# Refining a minibinder against a Shewanella DUF2787 protein

The target is a DUF2787 domain-containing protein from Shewanella: MKIHRETILPLPEPFYELLERQLGALNHPDLNSVTFNYRDPDYSYESGGYHPVEINLYRQDDCWYLNYFTDFAYCGGPFPELEKEMEVLFQEKQVYNSFFGRCYLEHADSQVRLLLENFCNYVEMEVYQVQVSAD

The starting binder, our first lead, has 90 residues: RRRDRRRDRDFDDDFDDIDELIRRFRRRIRRMLRDHPDRDWIRSFIELAANVFEDNEELRREFLEVMYDVFSEAGREDLVEAALEIFGNN

Predicted complex (target, then binder):
């Protein structure tokens, strides 16, 4: 299974290869949408850890496309809750950053590249438990 | 005819808004530095900030001053240098 490579912002090839392997492992030829949820079971507001990540892809014409990559973090307060910290909206060519809000993808190129590279490294380090939701 | 020096006081409203904005920037940058201390990550944030404030010289200057202060207080001279490099090259 192949994921369409983004042309406006070149993404790390290991990111595509990782997701292509995960899609192939599902062994479900009729899927049109897949969501991967990556969680560090030791992540907490008090002790830190690796932030949760959610990745969604969709299929069109026998090709897969990146929809979004969302990184979550606990926010402070009397009852810390997980909230979106950064979200890459690949088809909208936008990035949500909790500090600045919505930004153009091309303006956040170094931050997106680092985000994806770090994610790939953490997957290789086996810090996550992975859950899959598909239709 | 008397000069209208009272109109110079419009800056007080701007200063109040700027002071609250500076306090927000400072608090949030401190939190970001605590949660993401890695140099390369903070550098990428500075690059994004430079793009966000590209067309607003006043906010660009104020944001640089806040970064300078916060990174200096944290002993992060590597980040002070990055902020000056990235914002100073515009």
């Amino acid at each position: 299974m192949k994921i369409h490579r983004e042309t406006i912002l070149p993404l790390p090839e290991p990111f595509y290869e990782l997701l292509e392997r995960q899609l192939g492992a599902l062994n479900h030829p009729d899927l049109n949408s897949v969501t991967f949820n990556y969680r560090d079971p030791d992540y907490s507001y008090e002790s830190g850890g690796y932030h949760p990540v959610e990745i969604n892809l969709y299929r069109q014409d026998d090709c897969w496309y990146l929809n979004y990559f969302t990184d979550f973090a606990y926010c402070g307060g009397p009852f810390p809750e997980l909230e979106k910290e950064m979200e890459v909206l690949f088809q909208e060519k936008q990035v949500y950053n909790s500090f600045f809000g919505r930004c153009y993808l091309e303006h956040a190129d170094s931050q997106v590249r680092l985000l994806l590279e770090n994610f790939c490294n953490y997957v290789e380090m086996e810090v996550y438990q992975v859950q899959v939701s598909a239709d | 005819r008397r000069r209208d020096r009272r109109r110079d006081r419009d800056f007080d409203d701007d200063f109040d808004d700027i002071d609250e904005l500076i306090r927000r920037f400072r608090r949030r940058i401190r939190r970001m530095l605590r949660d993401h201390p890695d140099r390369d990550w903070i550098r990428s944030f500075i690059e994004l900030a430079a793009n966000v404030f590209e067309d607003n010289e006043e906010l660009r200057r104020e944001f640089l001053e806040v970064m300078y202060d916060v990174f200096s207080e944290a002993g992060r001279e590597d980040l002070v240098e990055a902020a000056l490099e990235i914002f100073g090259n515009n």

At the outset, binder helices 2, 3 and 4 gather around a target loop bearing Phe99 and Phe100. Helix 3 also lies against the target's helical residues between His107 and Leu115. All structures and outcomes here are computed rather than measured, with each effect drawn from a comparison of predicted interfaces.

## Mutant 1: D40Q and A49E

With D40Q and A49E, the design is predicted to bind far worse. Binder Gln40 settles against target Leu114, while position 49 trades target Phe100 for Phe99 and the binder shifts. Burying a carboxylate beside aromatic rings is a likely cost, though neither change is tested alone.

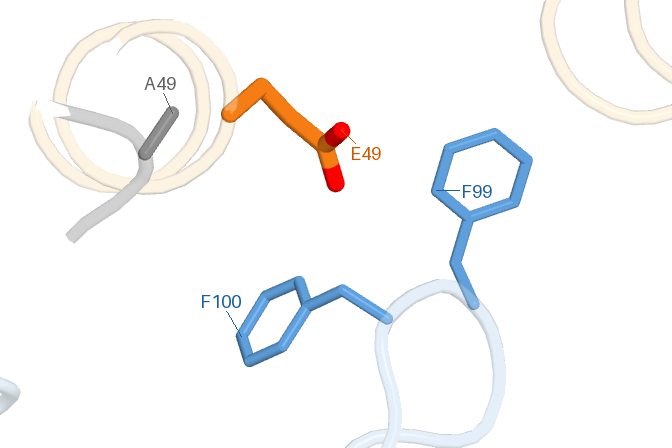
A49E near target Phe99 and Phe100, with the old side chain gray, the new one orange and target residues blue. These views use one predicted model apiece and draw its polar contacts as dashes; the discussion ignores those that don't recur across predictions.

## Mutant 2: F45E and A49E

In the F45E/A49E mutant, modelled binding is far weaker than in the current lead. Binder Phe45 rests against both target phenylalanines, whereas Glu45 hydrogen-bonds to target Asn97 and Gln111. Binder Glu49 stays against target Phe100. The new bonds apparently cannot repay the lost aromatic packing and the added charges.

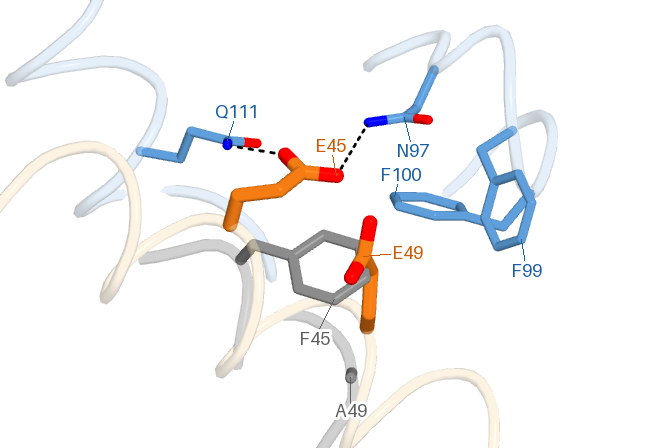
F45E and A49E with target Asn97, Phe99, Phe100 and Gln111.

## Mutant 3: H36N and F63Y

Introduced into the current lead, H36N and F63Y produce a large loss in predicted binding. Binder His36 hydrogen-bonds to target Glu85, but Asn36 only grazes target Asn118 and Tyr122. Binder Tyr63 loses its hold on the phenylalanine pair, and helix 3 slips off target His107. Either change could be responsible.

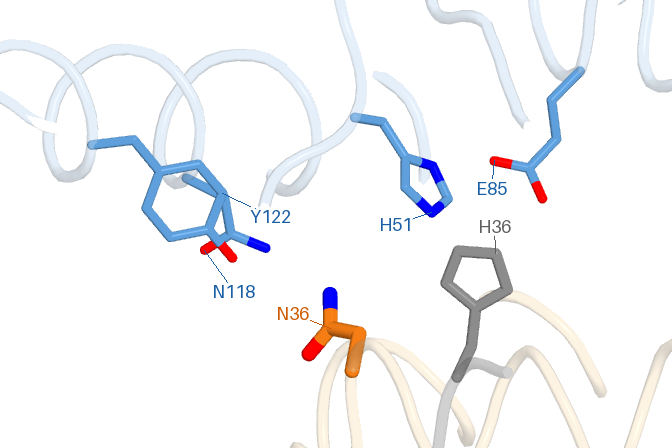
H36N with target His51, Glu85, Asn118 and Tyr122.

## Mutant 4: A49R and F63L

As for A49R and F63L, the binder is expected to bind far worse. Both original residues touch target Phe100. The mutant cannot be placed reliably, so contacts offer no explanation, although arginine seems a poor match for this nonpolar spot.

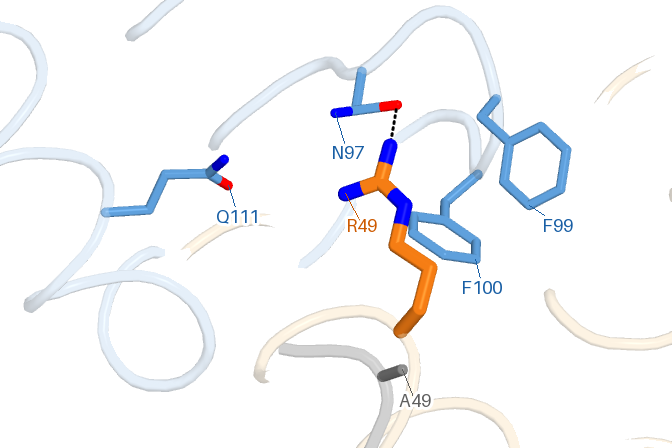
A49R with target Asn97, Phe99, Phe100 and Gln111.

## Mutant 5: E54R and F63V

In the E54R/F63V mutant, predicted binding is stronger, and both changes carry forward. Binder Arg54 merely brushes target His107, and Val63 leaves the phenylalanine pair. Meanwhile, binder Leu21 and Arg24 come to rest on target Phe99, so the benefit may come from repacking around that ring.

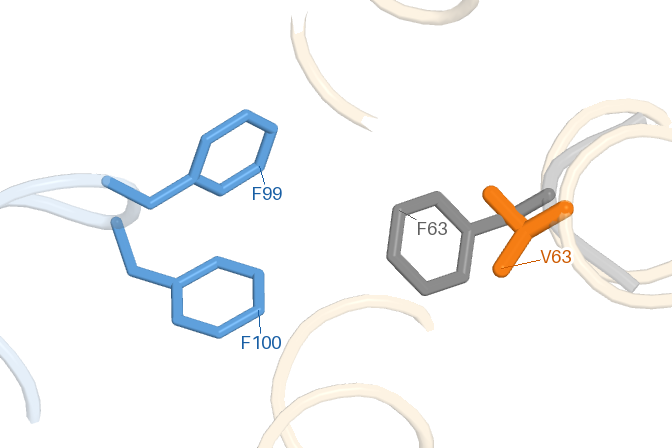
F63V beside target Phe99 and Phe100.

## Mutant 6: L21A and P37R

Adding L21A and P37R produces a gain in computed binding, and this mutant becomes the current lead. Binder Pro37 has no lasting partner, but Arg37 hydrogen-bonds to target His51 and forms a salt bridge with target Asp71. Its reach and positive charge plausibly suit this acidic site. Binder Ala21 nearly releases target Phe99, and the shifted binder lays Phe11 against target Asn97, Gly101 and Arg102.

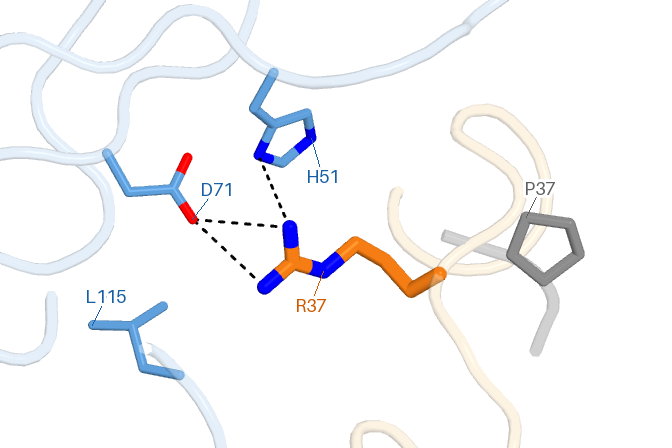
P37R with target His51, Asp71 and Leu115, the old binder overlaid on the new pose.

## Mutant 7: D10Q and A21G

With D10Q and A21G, predicted binding ends up about as before, so the lead stays. Binder Gln10 hydrogen-bonds to the backbone of target His107, while Gly21 gives up a faint contact with target Phe99. Binder Asp12 loses its hydrogen bonds to target Arg102, perhaps cancelling the gain.

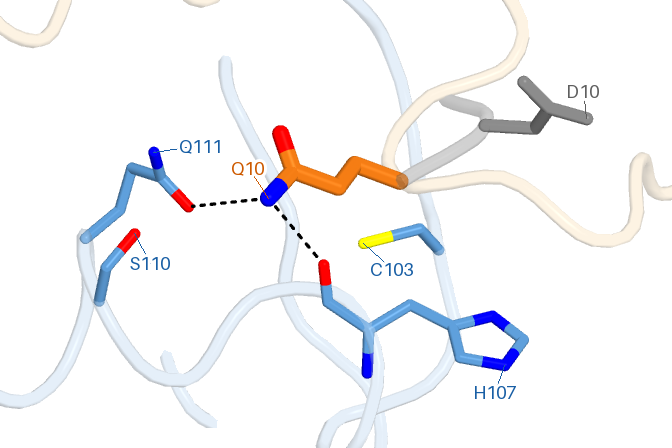
D10Q with target Cys103, His107, Ser110 and Gln111.

## Mutant 8: D13F and R37Y

In the D13F/R37Y mutant, computed binding is weaker than in the current lead. Binder Phe13 preserves a backbone hydrogen bond with target Phe100. Binder Tyr37 hydrogen-bonds to target His51 and Glu85, but a neutral ring cannot keep the salt bridge to Asp71, which may explain the decline.

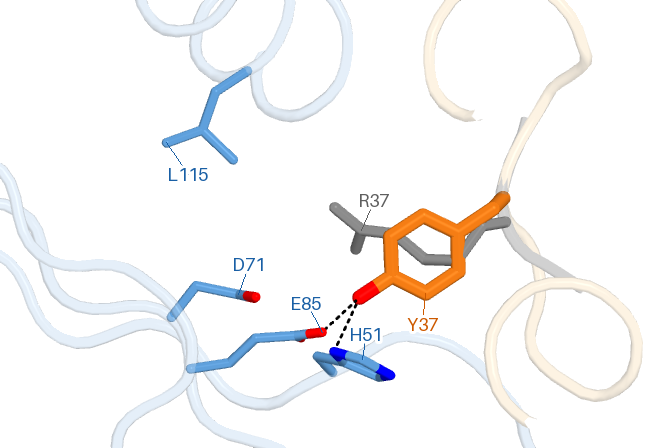
R37Y with target His51, Asp71, Glu85 and Leu115.

## Mutant 9: S44F and A49D

Placed in the current lead, S44F and A49D cause a steep loss in predicted binding. The binder docks differently: position 44 swaps a hydrogen bond to target Gln111 for packing against Phe99, and binder Asp49 leaves target Phe100. Charge at position 49 is again a suspect.

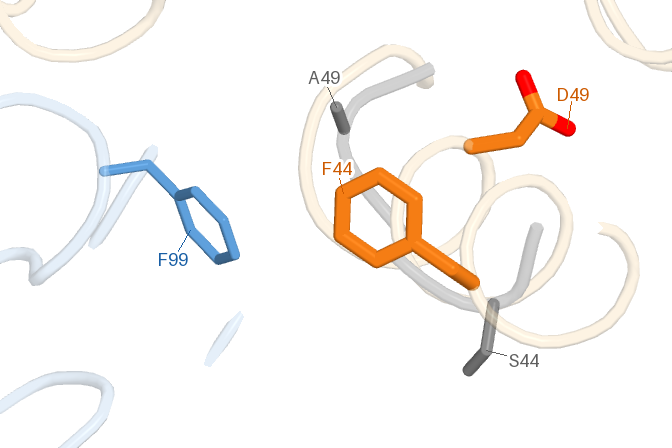
S44F and A49D with target Phe99, the old binder overlaid on the new pose.

## Mutant 10: R31F and L48M

With R31F and L48M, the design is predicted to bind worse. Binder Met48 keeps leucine's partners, target Phe100 and Gln111. Binder Phe31 finds target Tyr45, Tyr74 and Gly76 but forfeits arginine's salt bridge to target Glu85, suggesting that charge pairing is worth more here than added packing.

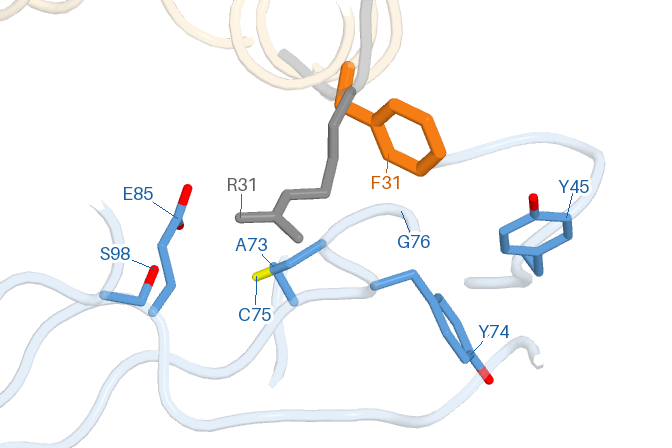
R31F with target residues including Tyr45, Tyr74, Gly76 and Glu85.

## Mutant 11: R28Y and W41L

In the R28Y/W41L mutant, modelled binding is stronger, and both changes join the current lead. Binder Arg28 hydrogen-bonds to target Ser98; Tyr28 instead bonds to target Asn97 and lies against both it and Phe99. A ring tipped with a hydroxyl seems suited to this partly polar surface. Binder Leu41 gives up most of tryptophan's packing on target Met86, Gln111, Leu114 and Leu115, which appears dispensable in this combination.

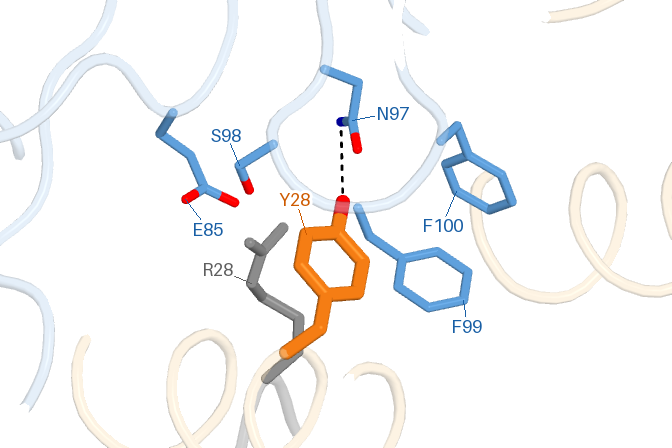
R28Y with target Glu85, Asn97, Ser98, Phe99 and Phe100.

## Mutant 12: R3E and D40E

Introducing R3E and D40E produces no net change in predicted binding, and neither is kept. Binder position 3 has no stable target contact with either charge, and position 40 only skims target Leu114 with either acid.

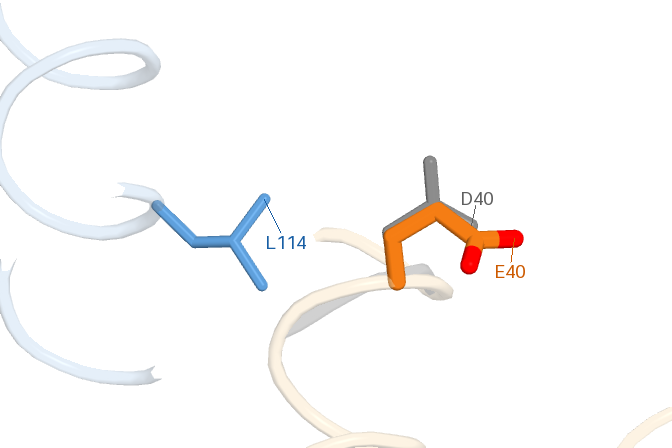
D40E beside target Leu114.

## Mutant 13: S44L and L48R

As for S44L and L48R, the binder is expected to bind about as well as before, so the lead stands. Binder Leu44 rests on target Ser110 and Gln111. Binder Arg48 loses target Gln111 but still meets Phe100, perhaps using its hydrocarbon stem much as leucine does.

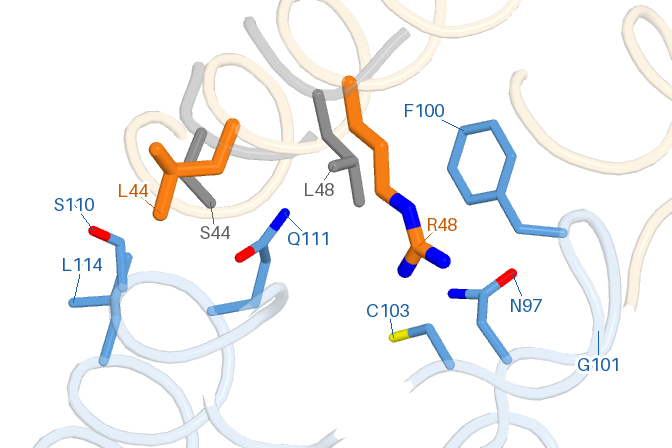
L48R and S44L with target residues including Phe100, Ser110 and Gln111.

## Mutant 14: F15L and F53I

In the F15L/F53I mutant, predicted binding is weaker than in the current lead. Binder Phe15 and Phe53 both press against target Phe99, and neither smaller replacement maintains contact. Hydrophobicity alone seems insufficient without the reach of a ring.

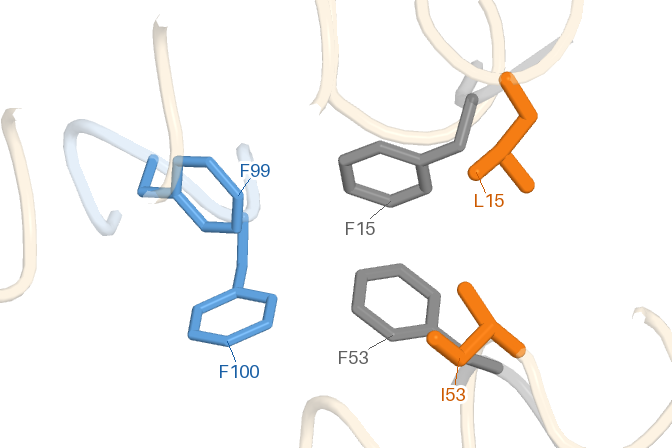
F15L and F53I beside target Phe99 and Phe100.

## Mutant 15: F11Y and A49L

Added to the current lead, F11Y and A49L leave computed binding about level and are not retained. Binder Tyr11 loosens phenylalanine's packing on target Phe100, Arg102 and Cys103, while binder Leu49 touches both target phenylalanines. The effects may offset each other, but leucine's fit suggests that the earlier trouble at position 49 reflects charge more than size.

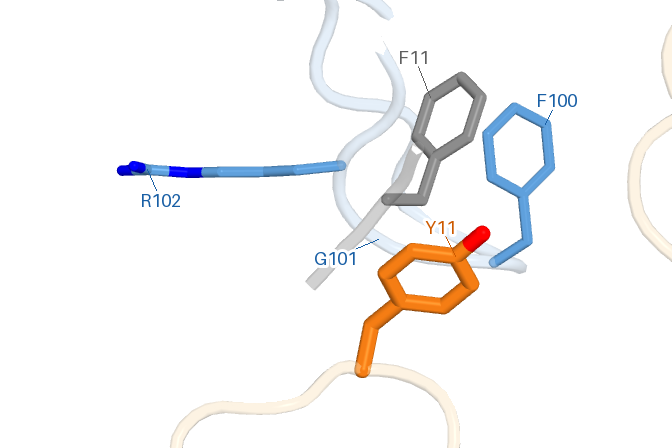
F11Y with target Phe100, Gly101 and Arg102, the old binder overlaid on the new pose.

## Mutant 16: D10K and F45K

With D10K and F45K, predicted binding ends up far worse. Binder position 10 remains peripheral. Binder Lys45 still touches target Phe100 and hydrogen-bonds to Gln111, but loses Met86. As with glutamate, the likely problem is a charge replacing a ring in hydrophobic surroundings.

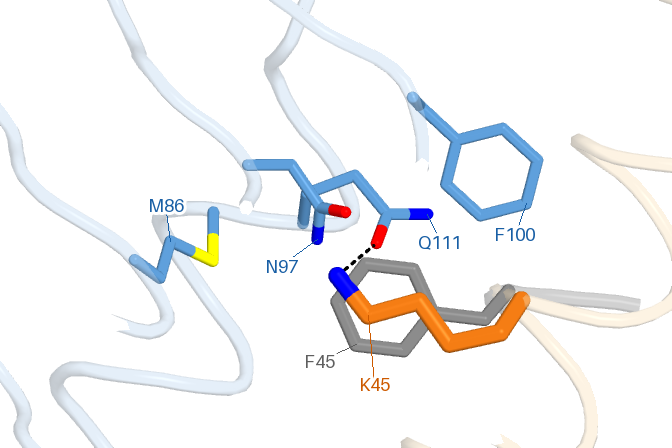
F45K with target Met86, Asn97, Phe100 and Gln111.

## Mutant 17: Y28K and D38L

In the Y28K/D38L mutant, modelled binding is far weaker than in the current lead. Binder Lys28 leaves target Asn97 for a salt bridge to Glu85 and a hydrogen bond to Ser98. Position 38 moves from target Asn118 to His51 and Glu85, a polar setting for leucine. As the binder shifts, its Arg31 loses target Cys75 and Ser98, so disturbed neighbours may outweigh the new contacts.

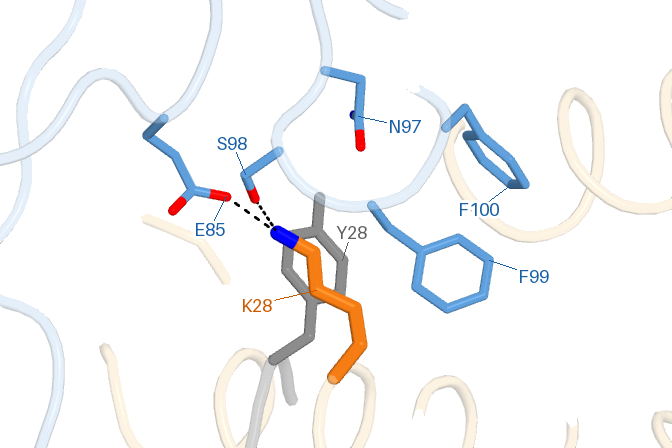
Y28K with target Glu85, Asn97, Ser98, Phe99 and Phe100.

## What this target wants

The best design is mutant 11, which carries L21A, R28Y, P37R, W41L, E54R and F63V. It is predicted to bind far better than the start, with a confidently modelled interface.

Its sequence is: RRRDRRRDRDFDDDFDDIDEAIRRFRRYIRRMLRDHRDRDLIRSFIELAANVFRDNEELRREVLEVMYDVFSEAGREDLVEAALEIFGNN

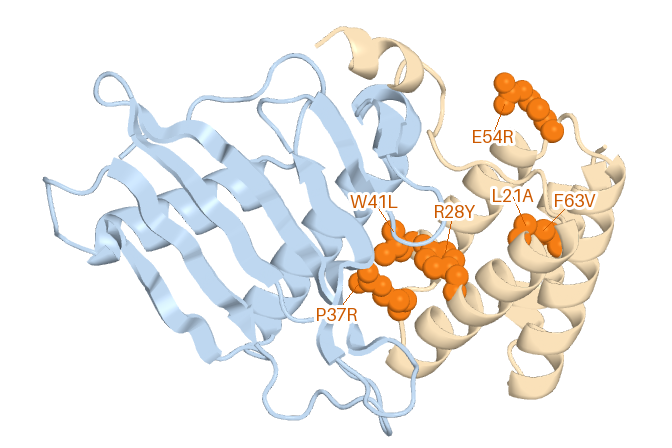
The final complex, with the target pale blue, the binder pale orange and side chains that differ from the start as orange spheres.

The predictions favor a hydrophobic enclosure for the target's phenylalanine pair. Binder Phe15, Phe25, Tyr28 and Phe53 surround Phe99, while binder Phe11, Phe45, Leu48, Ala49 and Val52 surround Phe100. They also favor polar anchors nearby: binder Arg31 with target Glu85, binder Arg37 with target Asp71, and binder Asp12 with target Arg102.

Because the changes come in pairs, preferences at single positions remain inferences. Binder positions 3, 40 and 48 appear tolerant, and 41 and 63 seem not to need large rings. The predictions favor keeping aromatics at 15, 28, 45 and 53 and a nonpolar residue at 49. They argue against placing charge at 45 or 49, or trading the arginines at 31 and 37 for neutral rings.